Student: The target is a polyketide cyclase/dehydrase from Actinomycetes.

Target sequence: MPRWYTLNEAEGDVVWAAATRHVHVVELAAPPAAVWSALTANDALVSWSPLITCVEWSTPRPFGVGTIREVTLGPGLVSLRERFYRWEEGKRMTFSVDAATRPLFTMFGEDLRLDETFDGTRLTWTFAYTGAPAVRPALKLGAPLTGRLMGGIANGIRKVVEPKGVDR

Starting minibinder: MIDLEKFKKYKIKFKDEDGKDIDITFYYYEDKDYLIIVIKEDGKLGVFIFKYEGDELKLILFIPKKN

In silico complex, binder last:
């Protein structure tokens, strides 16, 4: 049974309080409702990202503020318990990680915003975090890689919301 | 001496937002006292050895990818 470590509660909005932020803008040829449906699906993340191997929505539908999602990276490398604290159905979701199975971060959160465009949806996906002291050298050295991995998660949603064979 | 065959291995391959390949192998080992993470990209290895001390990790050894 893995141990869970509580992250520190941020004062204010964790996405804006965290030390590091990666912002990824993805233009999708799909309506906002389809993108939102993919983001809230039972197999969200797992269906498009090789980094994420398990997703469990721990609270019942309908989803909203107070919804809990647990995600697992790799073959059990770390699991995160994510609590949504902003929820605008079809438009925006924001979560903070309340606990994780390894004490790598003191803050971690994500903000996802959907804006309708002429050709579909603009998804703006912000990853925000503060590393635990022991991890900060690795996070600093690996920031470009971290950003590319997070961008891959964000862009990977295209595989599930756009028709197969669409050139991009 | 690190014997990667005893580590859990996880390979990820996908494209970043600029269309560039990401091709990384993670190796990790954990017991009650230690967490060891090795990141391999383009044949280069970065190594992180942490020790659990209570509720915290302490960095014992950090070998960055080849300079």
């Amino acid at each position: 049974m893995p141990r869970w470590y509580t992250l520190n509660e941020a004062e204010g909005d964790v996405v804006w309080a965290a030390a590091t932020r990666h912002v990824h803008v993805v233009e999708l040829a799909a309506p906002p409702a389809a993108v939102w449906s993919a983001l809230t699906a039972n197999d969200a993340l797992v269906s498009w990202s090789p980094l994420i191997t398990c997703v469990e929505w721990s609270t019942p539908r309908p989803f909203g503020v107070g919804t809990i999602r647990e995600v697992t990276l790799g073959p059990g490398l770390v699991s995160l318990r994510e609590r949504f604290y902003r929820w605008e159905e079809g438009k925006r979701m924001t979560f903070s990680v309340d606990a994780a199975t390894r004490p790598l971060f003191t803050m971690f959160g994500e903000d996802l915003r959907l804006d309708e465009t002429f050709d579909g949806t603009r998804l703006t996906w912000t990853f925000a975090y503060t590393g635990a002291p022991a991890v900060r050298p690795a996070l600093k050295l690996g920031a470009p890689l971290t950003g590319r991995l997070m961008g891959g998660i964000a862009n990977g949603i295209r595989k599930v919301v756009e028709p197969k064979g669409v050139d991009r | 001496m690190i014997d990667l065959e005893k580590f859990k291995k996880y390979k990820i391959k996908f494209k970043d937002e600029d269309g560039k390949d990401i091709d990384i192998t993670f190796y990790y080992y954990e017991d009650k006292d230690y967490l060891i993470i090795v990141i391999k990209e383009d044949g280069k290895l970065g190594v992180f050895i942490f020790k659990y001390e209570g509720d915290e990790l302490k960095l014992i050894l950090f070998i960055p990818k080849k300079n």

All structures and outcomes here are computed rather than measured, so real binding may differ.

Does the binder lose affinity with Gly46→Tyr + Phe48→Tyr?

Tutor: No, it gains predicted affinity and becomes the reference, the design that later swaps build on. Both positions lie in strand 4. Tyr48 keeps the old ring's contact with target Ala138, while Tyr46, like the glycine, has no steady partner. Elsewhere, binder Ile24 and Phe26 pick up target Leu149 and Leu51, respectively, so the benefit may be indirect.

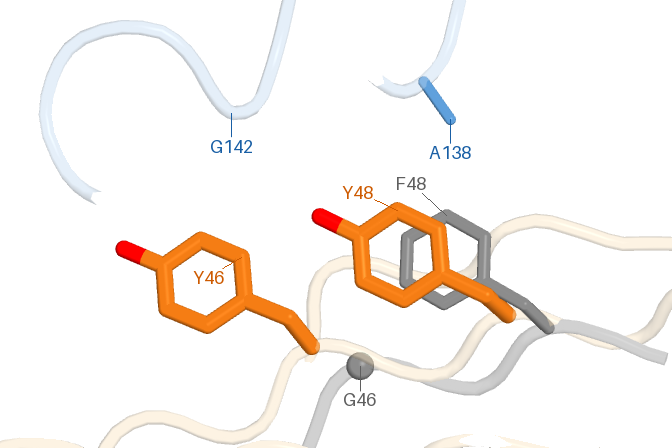
Gly46→Tyr + Phe48→Tyr with target Ala138 and Gly142, showing old side chains in gray, new ones in orange and target residues in blue. Here and below, any dashes link polar atoms that lie close in one sampled model; a bond that most other predictions lack is treated as absent in the text.

Student: True or false: Phe14→Glu + Tyr28→Lys would outperform the reference.

Tutor: True, it is predicted to bind better, and both swaps carry forward. In strand 1, Glu14 keeps target Gly152 but trades Arg148 and Leu149 for Pro50. In strand 2, Lys28 preserves the tyrosine's hydrogen bond to the target's Pro75 backbone and its packing against Leu77, plausible for a long chain with a polar tip. Neither swap can be credited alone.

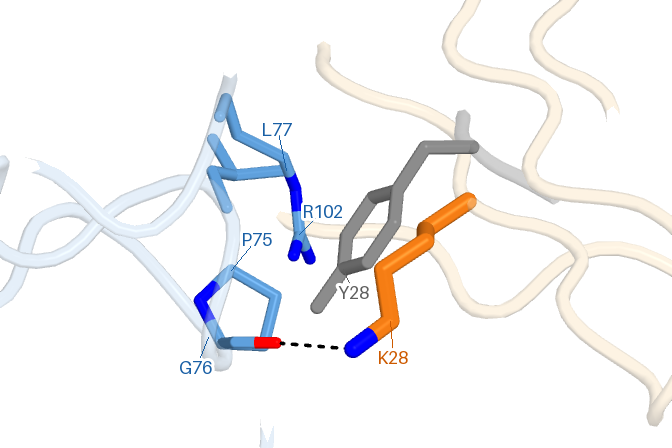
Tyr28→Lys with target Pro75, Leu77 and Arg102.

Student: What happens to binding with Lys28→Ala + Glu56→Met?

Tutor: It is expected to deteriorate sharply, with no reliable bound arrangement, so the reference stays. Binder Glu56 has no steady contact to lose, whereas alanine is probably too short to replace Lys28 against target Pro75 and Leu77.

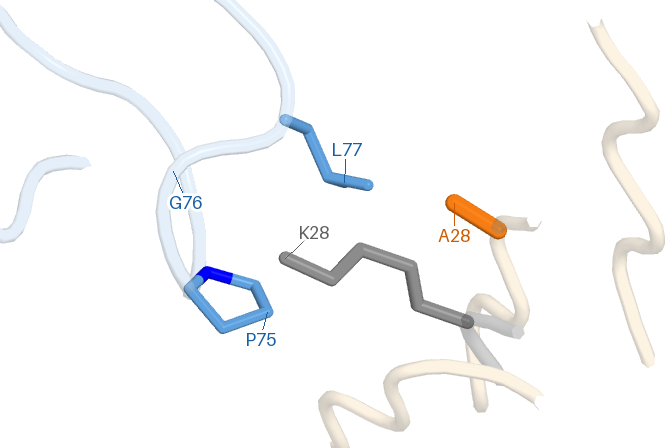
Lys28→Ala with target Pro75, Gly76 and Leu77.

Student: Does Asp18→Asn + Lys28→Phe lose affinity?

Tutor: Yes, predicted affinity falls. Loop position 18 has no steady partner either way. Phe28 lies against target Leu77 and Arg102, but its ring cannot hydrogen-bond to Pro75. That may contribute, as may the lost backbone bond from binder Lys15 to target Asn155.

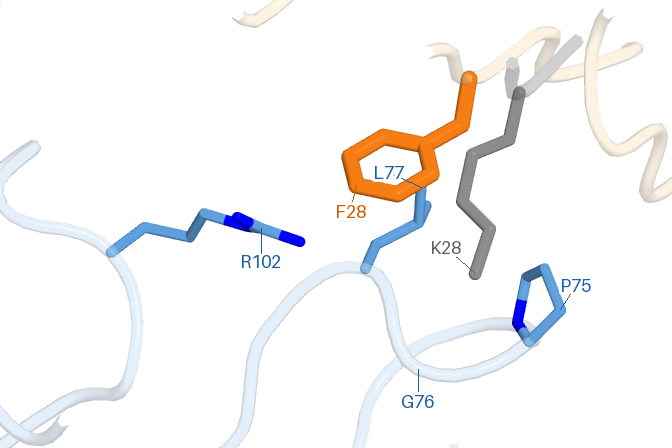
Lys28→Phe with target Pro75, Leu77 and Arg102.

Student: True or false: Ile39→Trp + Phe50→Tyr would beat the reference.

Tutor: False, it is predicted to underperform badly, and its placement is uncertain. In the reference, Ile39 in strand 3 meets target Leu145, and Phe50 in strand 4 meets target Leu104. These greasy contacts may not accommodate extra bulk or a hydroxyl.

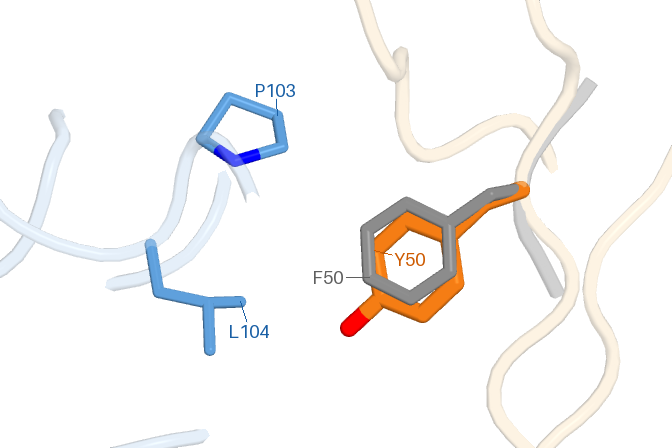
Phe50→Tyr, overlaid on the reference pose, with target Pro103 and Leu104.

Student: How does binding respond to Asp16→Gly + Leu59→Met?

Tutor: It is predicted to weaken. In strand 5, Leu59 only grazes target Ala134 and Val135, while methionine reaches Ala138. However, binder positions 15 and 16 lose their backbone hydrogen bonds to target Asn155, perhaps because glycine loosens strand 1.

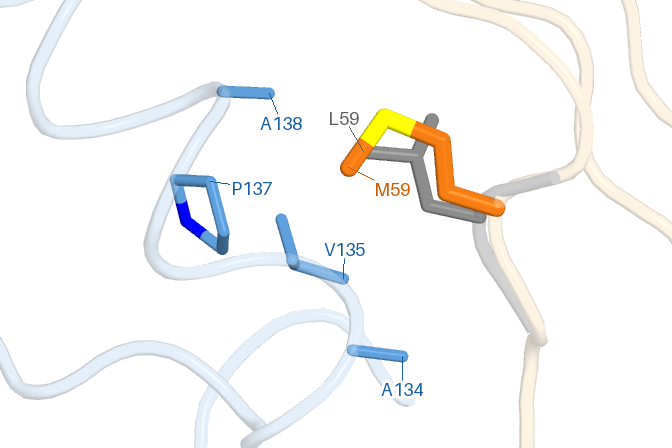
Leu59→Met with target Ala134, Val135 and Ala138, the old binder overlaid on the new pose.

Student: Does Glu14→Asp + Lys15→Leu cost affinity?

Tutor: Yes, the predicted loss is large, and no dependable complex emerges. The shorter aspartate might miss Glu14's contacts with target Pro50 and Gly152. Binder Lys15 bonds to target Asn155 through its backbone, so leucine's role is unclear.

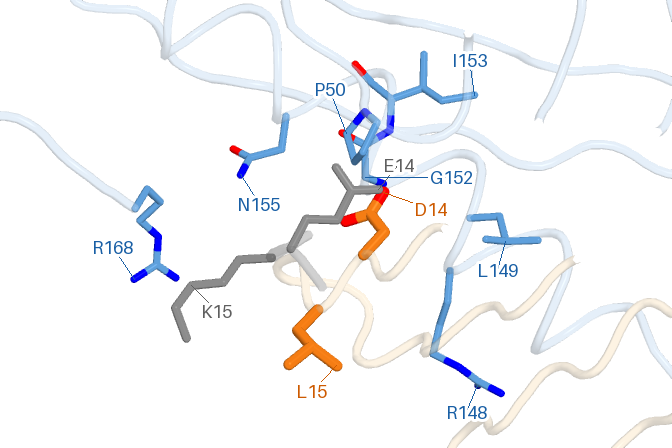
Glu14→Asp + Lys15→Leu, overlaid on the reference pose, with target Pro50, Gly152 and Asn155.

Student: True or false: Lys28→Phe + Leu35→Val would bind better than the reference.

Tutor: False, it is expected to bind far worse and cannot be placed with confidence. Phenylalanine again removes the group that bonds to target Pro75, and valine in strand 3 may fall short of target Arg102, which Leu35 touches.

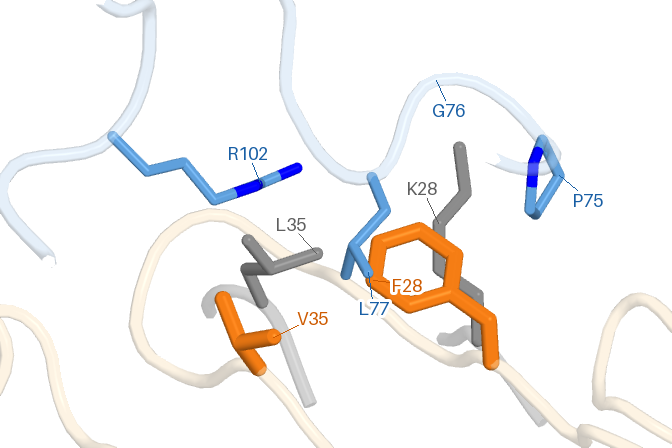
Lys28→Phe + Leu35→Val with target Pro75, Leu77 and Arg102.

Student: What happens when the binder carries Glu17→Gln + Leu59→Trp?

Tutor: Modelled binding deteriorates greatly. Loop residue Glu17 hydrogen-bonds to target His24 and touches Asn155, and glutamine keeps neither contact. The binder shifts, with Trp59 meeting target Pro75 instead of Ala134 and Val135, which suggests the big ring may not fit the old site.

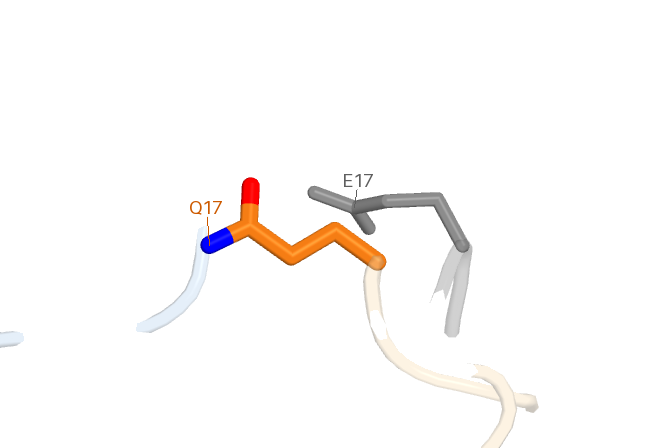
Glu17→Gln, the old binder overlaid on the new pose, with no target residue near enough to draw.

Student: Does Leu57→Ala lose affinity?

Tutor: No, it gains predicted affinity and becomes the reference. Ala57 in strand 5 still touches target Pro103, but the binder repositions. Its Glu14 now hydrogen-bonds to target Ser49 and the Leu51 backbone, while its Tyr10 and Lys15 give up their bonds to target Pro50 and Asn155. The smaller side chain may allow a better overall fit.

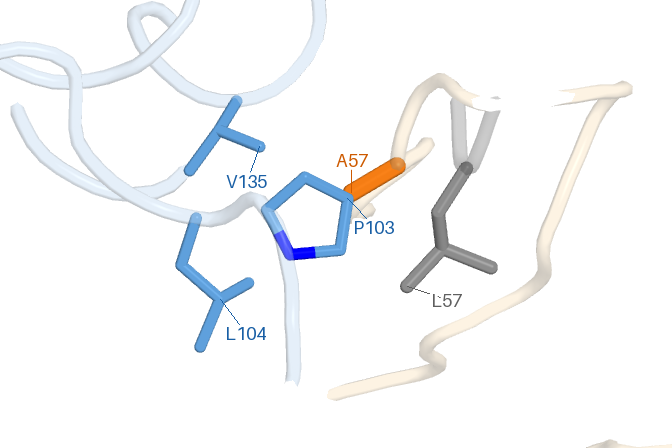
Leu57→Ala with target Pro103, Leu104 and Val135, the old binder overlaid on the new pose.

Student: True or false: Tyr34→Ile + Tyr52→Ile would outperform this reference.

Tutor: False, the two roughly tie in the predictions, so the reference stands. Position 34 in strand 3 has no steady contact either way. In strand 4, Ile52 keeps target Pro103 but loses Tyr5, suggesting that contact is dispensable.

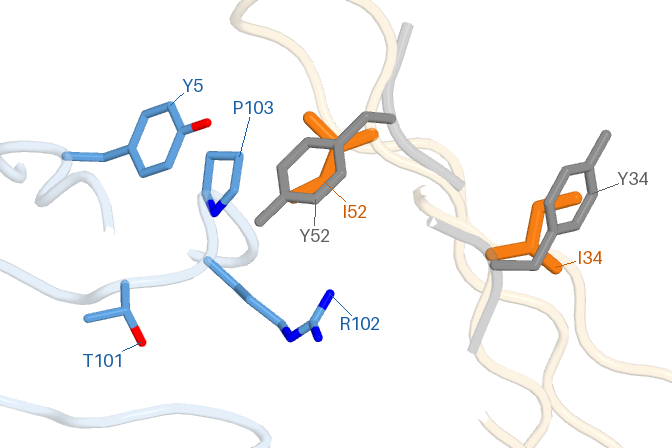
Tyr34→Ile + Tyr52→Ile with target Tyr5 and Pro103.

Student: What does Leu35→Tyr + Ile63→Met do to binding?

Tutor: It is predicted to worsen markedly. Loop position 63 keeps target Leu141. Where Leu35 rests against target Leu77, tyrosine hydrogen-bonds to that residue's backbone and to Arg102. But the binder moves, and its Glu14 loses the bonds to target Serine 49 and Leu51, so the local gains may come at a greater cost elsewhere.

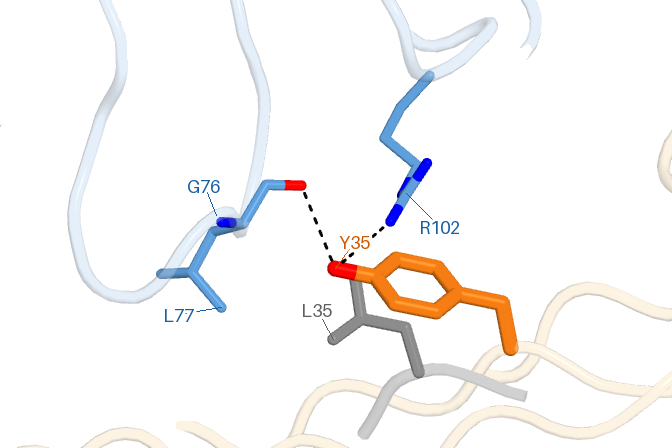
Leu35→Tyr with target Leu77 and Arg102, the old binder overlaid on the new pose.

Student: Is affinity lost with Asp55→Pro + Leu59→Phe?

Tutor: Yes, a large loss is predicted. Loop position 55 exchanges a salt bridge with target Arg3 for packing against Tyr5. Binder Leu59 now sits against target Val135 and Ala138, whereas phenylalanine finds no steady partner. Either loss could matter.

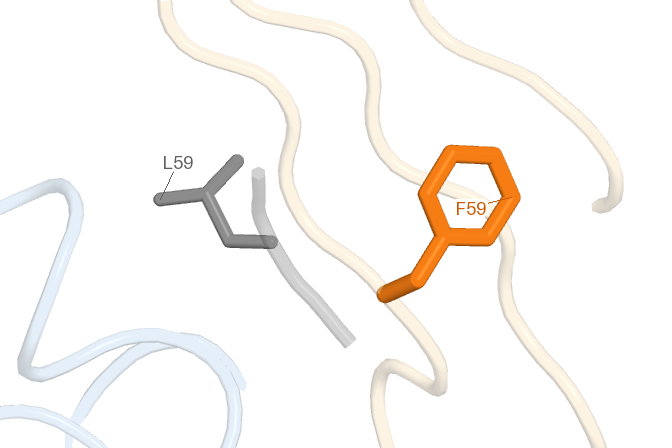
Leu59→Phe, the old binder overlaid on the new pose, with no target residue near enough to draw.

Student: True or false: Ile12→Pro would improve on the reference.

Tutor: False, its computed binding is far weaker. Proline keeps target Leu51 and adds Pro50, but it lacks a backbone NH and probably distorts strand 1. Consistent with that, binder Glu14 loses target Ser49, and binder Glu17 loses its backbone bond to target Arg148.

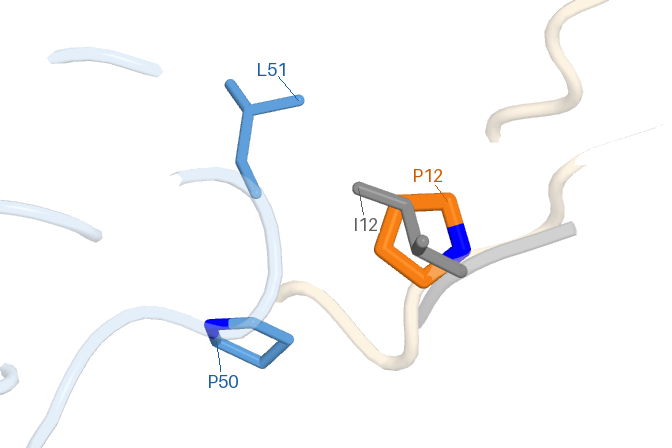
Ile12→Pro with target Pro50 and Leu51.

Student: What happens to binding with Tyr46→Ala + Glu56→Met?

Tutor: It is expected to drop steeply. In this reference, Tyr46 lies against target Leu145 and hydrogen-bonds to Arg148. Alanine merely brushes Leu145, and Met56 in strand 5 adds only a faint touch on target Ala134. Losing the tyrosine is a plausible cause, though Met56 appears in two poor variants and may share the blame.

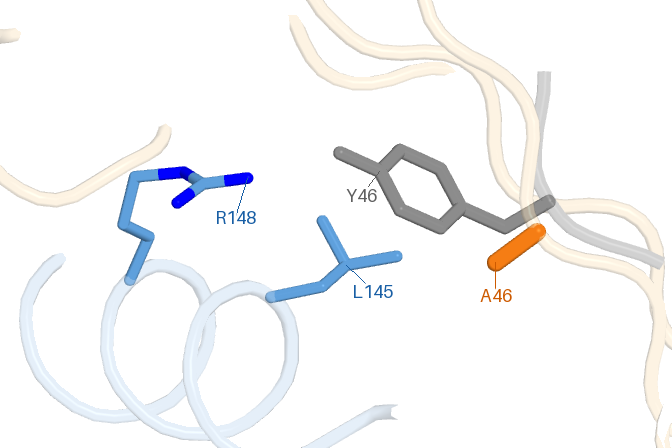
Tyr46→Ala with target Leu145 and Arg148.

Student: Does Ile39→Pro + Leu61→Lys lose affinity?

Tutor: Yes, predicted affinity falls heavily, leaving no trustworthy pose. In the reference, Ile39 contacts target Leu145, and Leu61 in strand 5 contacts target Ala138 and Leu141. Proline may disrupt strand 3, while lysine would bring charge to a nonpolar surface.

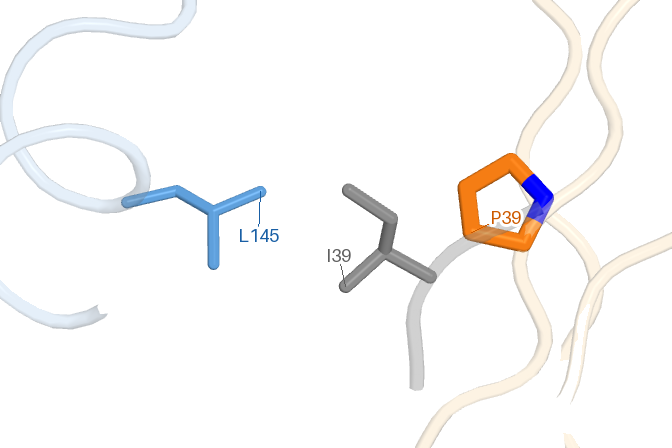
Ile39→Pro, overlaid on the reference pose, with target Leu145.

Student: Which design comes out best?

Tutor: The one carrying Phe14→Glu + Tyr28→Lys + Gly46→Tyr + Phe48→Tyr + Leu57→Ala. It has a confidently modelled interface and is predicted to bind far better than the start.

Final sequence: MIDLEKFKKYKIKEKDEDGKDIDITFYKYEDKDYLIIVIKEDGKLYVYIFKYEGDEAKLILFIPKKN

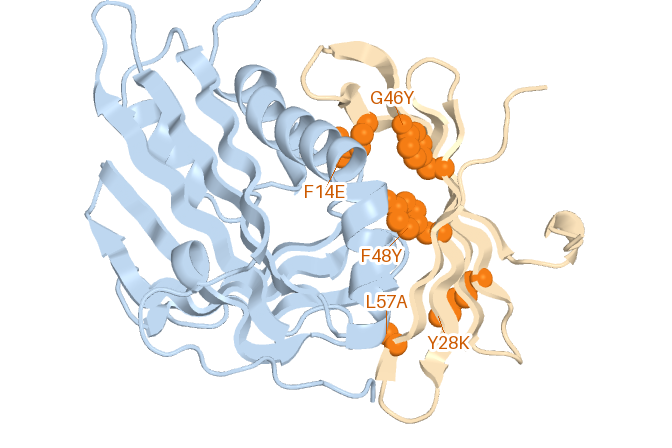
The final complex, with the target in pale blue, the binder in pale orange and side chains that differ from the start as orange spheres.

Student: What does this target want from a binder?

Tutor: The predictions favor strands with a nonpolar face. Binder Ile22, Ile24, Ile39, Leu59 and Leu61 cover the target's helical surface from Val135 to Leu149. Binder Ile12, Phe26 and Leu35 cover target Leu51 and Leu77, and a small Ala57 suits target Pro103.

Polar contacts complete the interface. Binder Glu14 bonds to target Ser49 and Leu51, binder Glu17, Glu41 and Tyr46 engage target Arg148, and binder Asp55 pairs with target Arg3. Designs with Lys28 fare better than those with alanine or phenylalanine, although it ends up near the like charge of target Arg102.

The predictions disfavor proline in strands, larger residues at binder position 59, charge at 61, and replacing Leu35 or Ile39. Apart from Ile12→Pro, those warnings come from paired swaps, so blame for any single position remains tentative.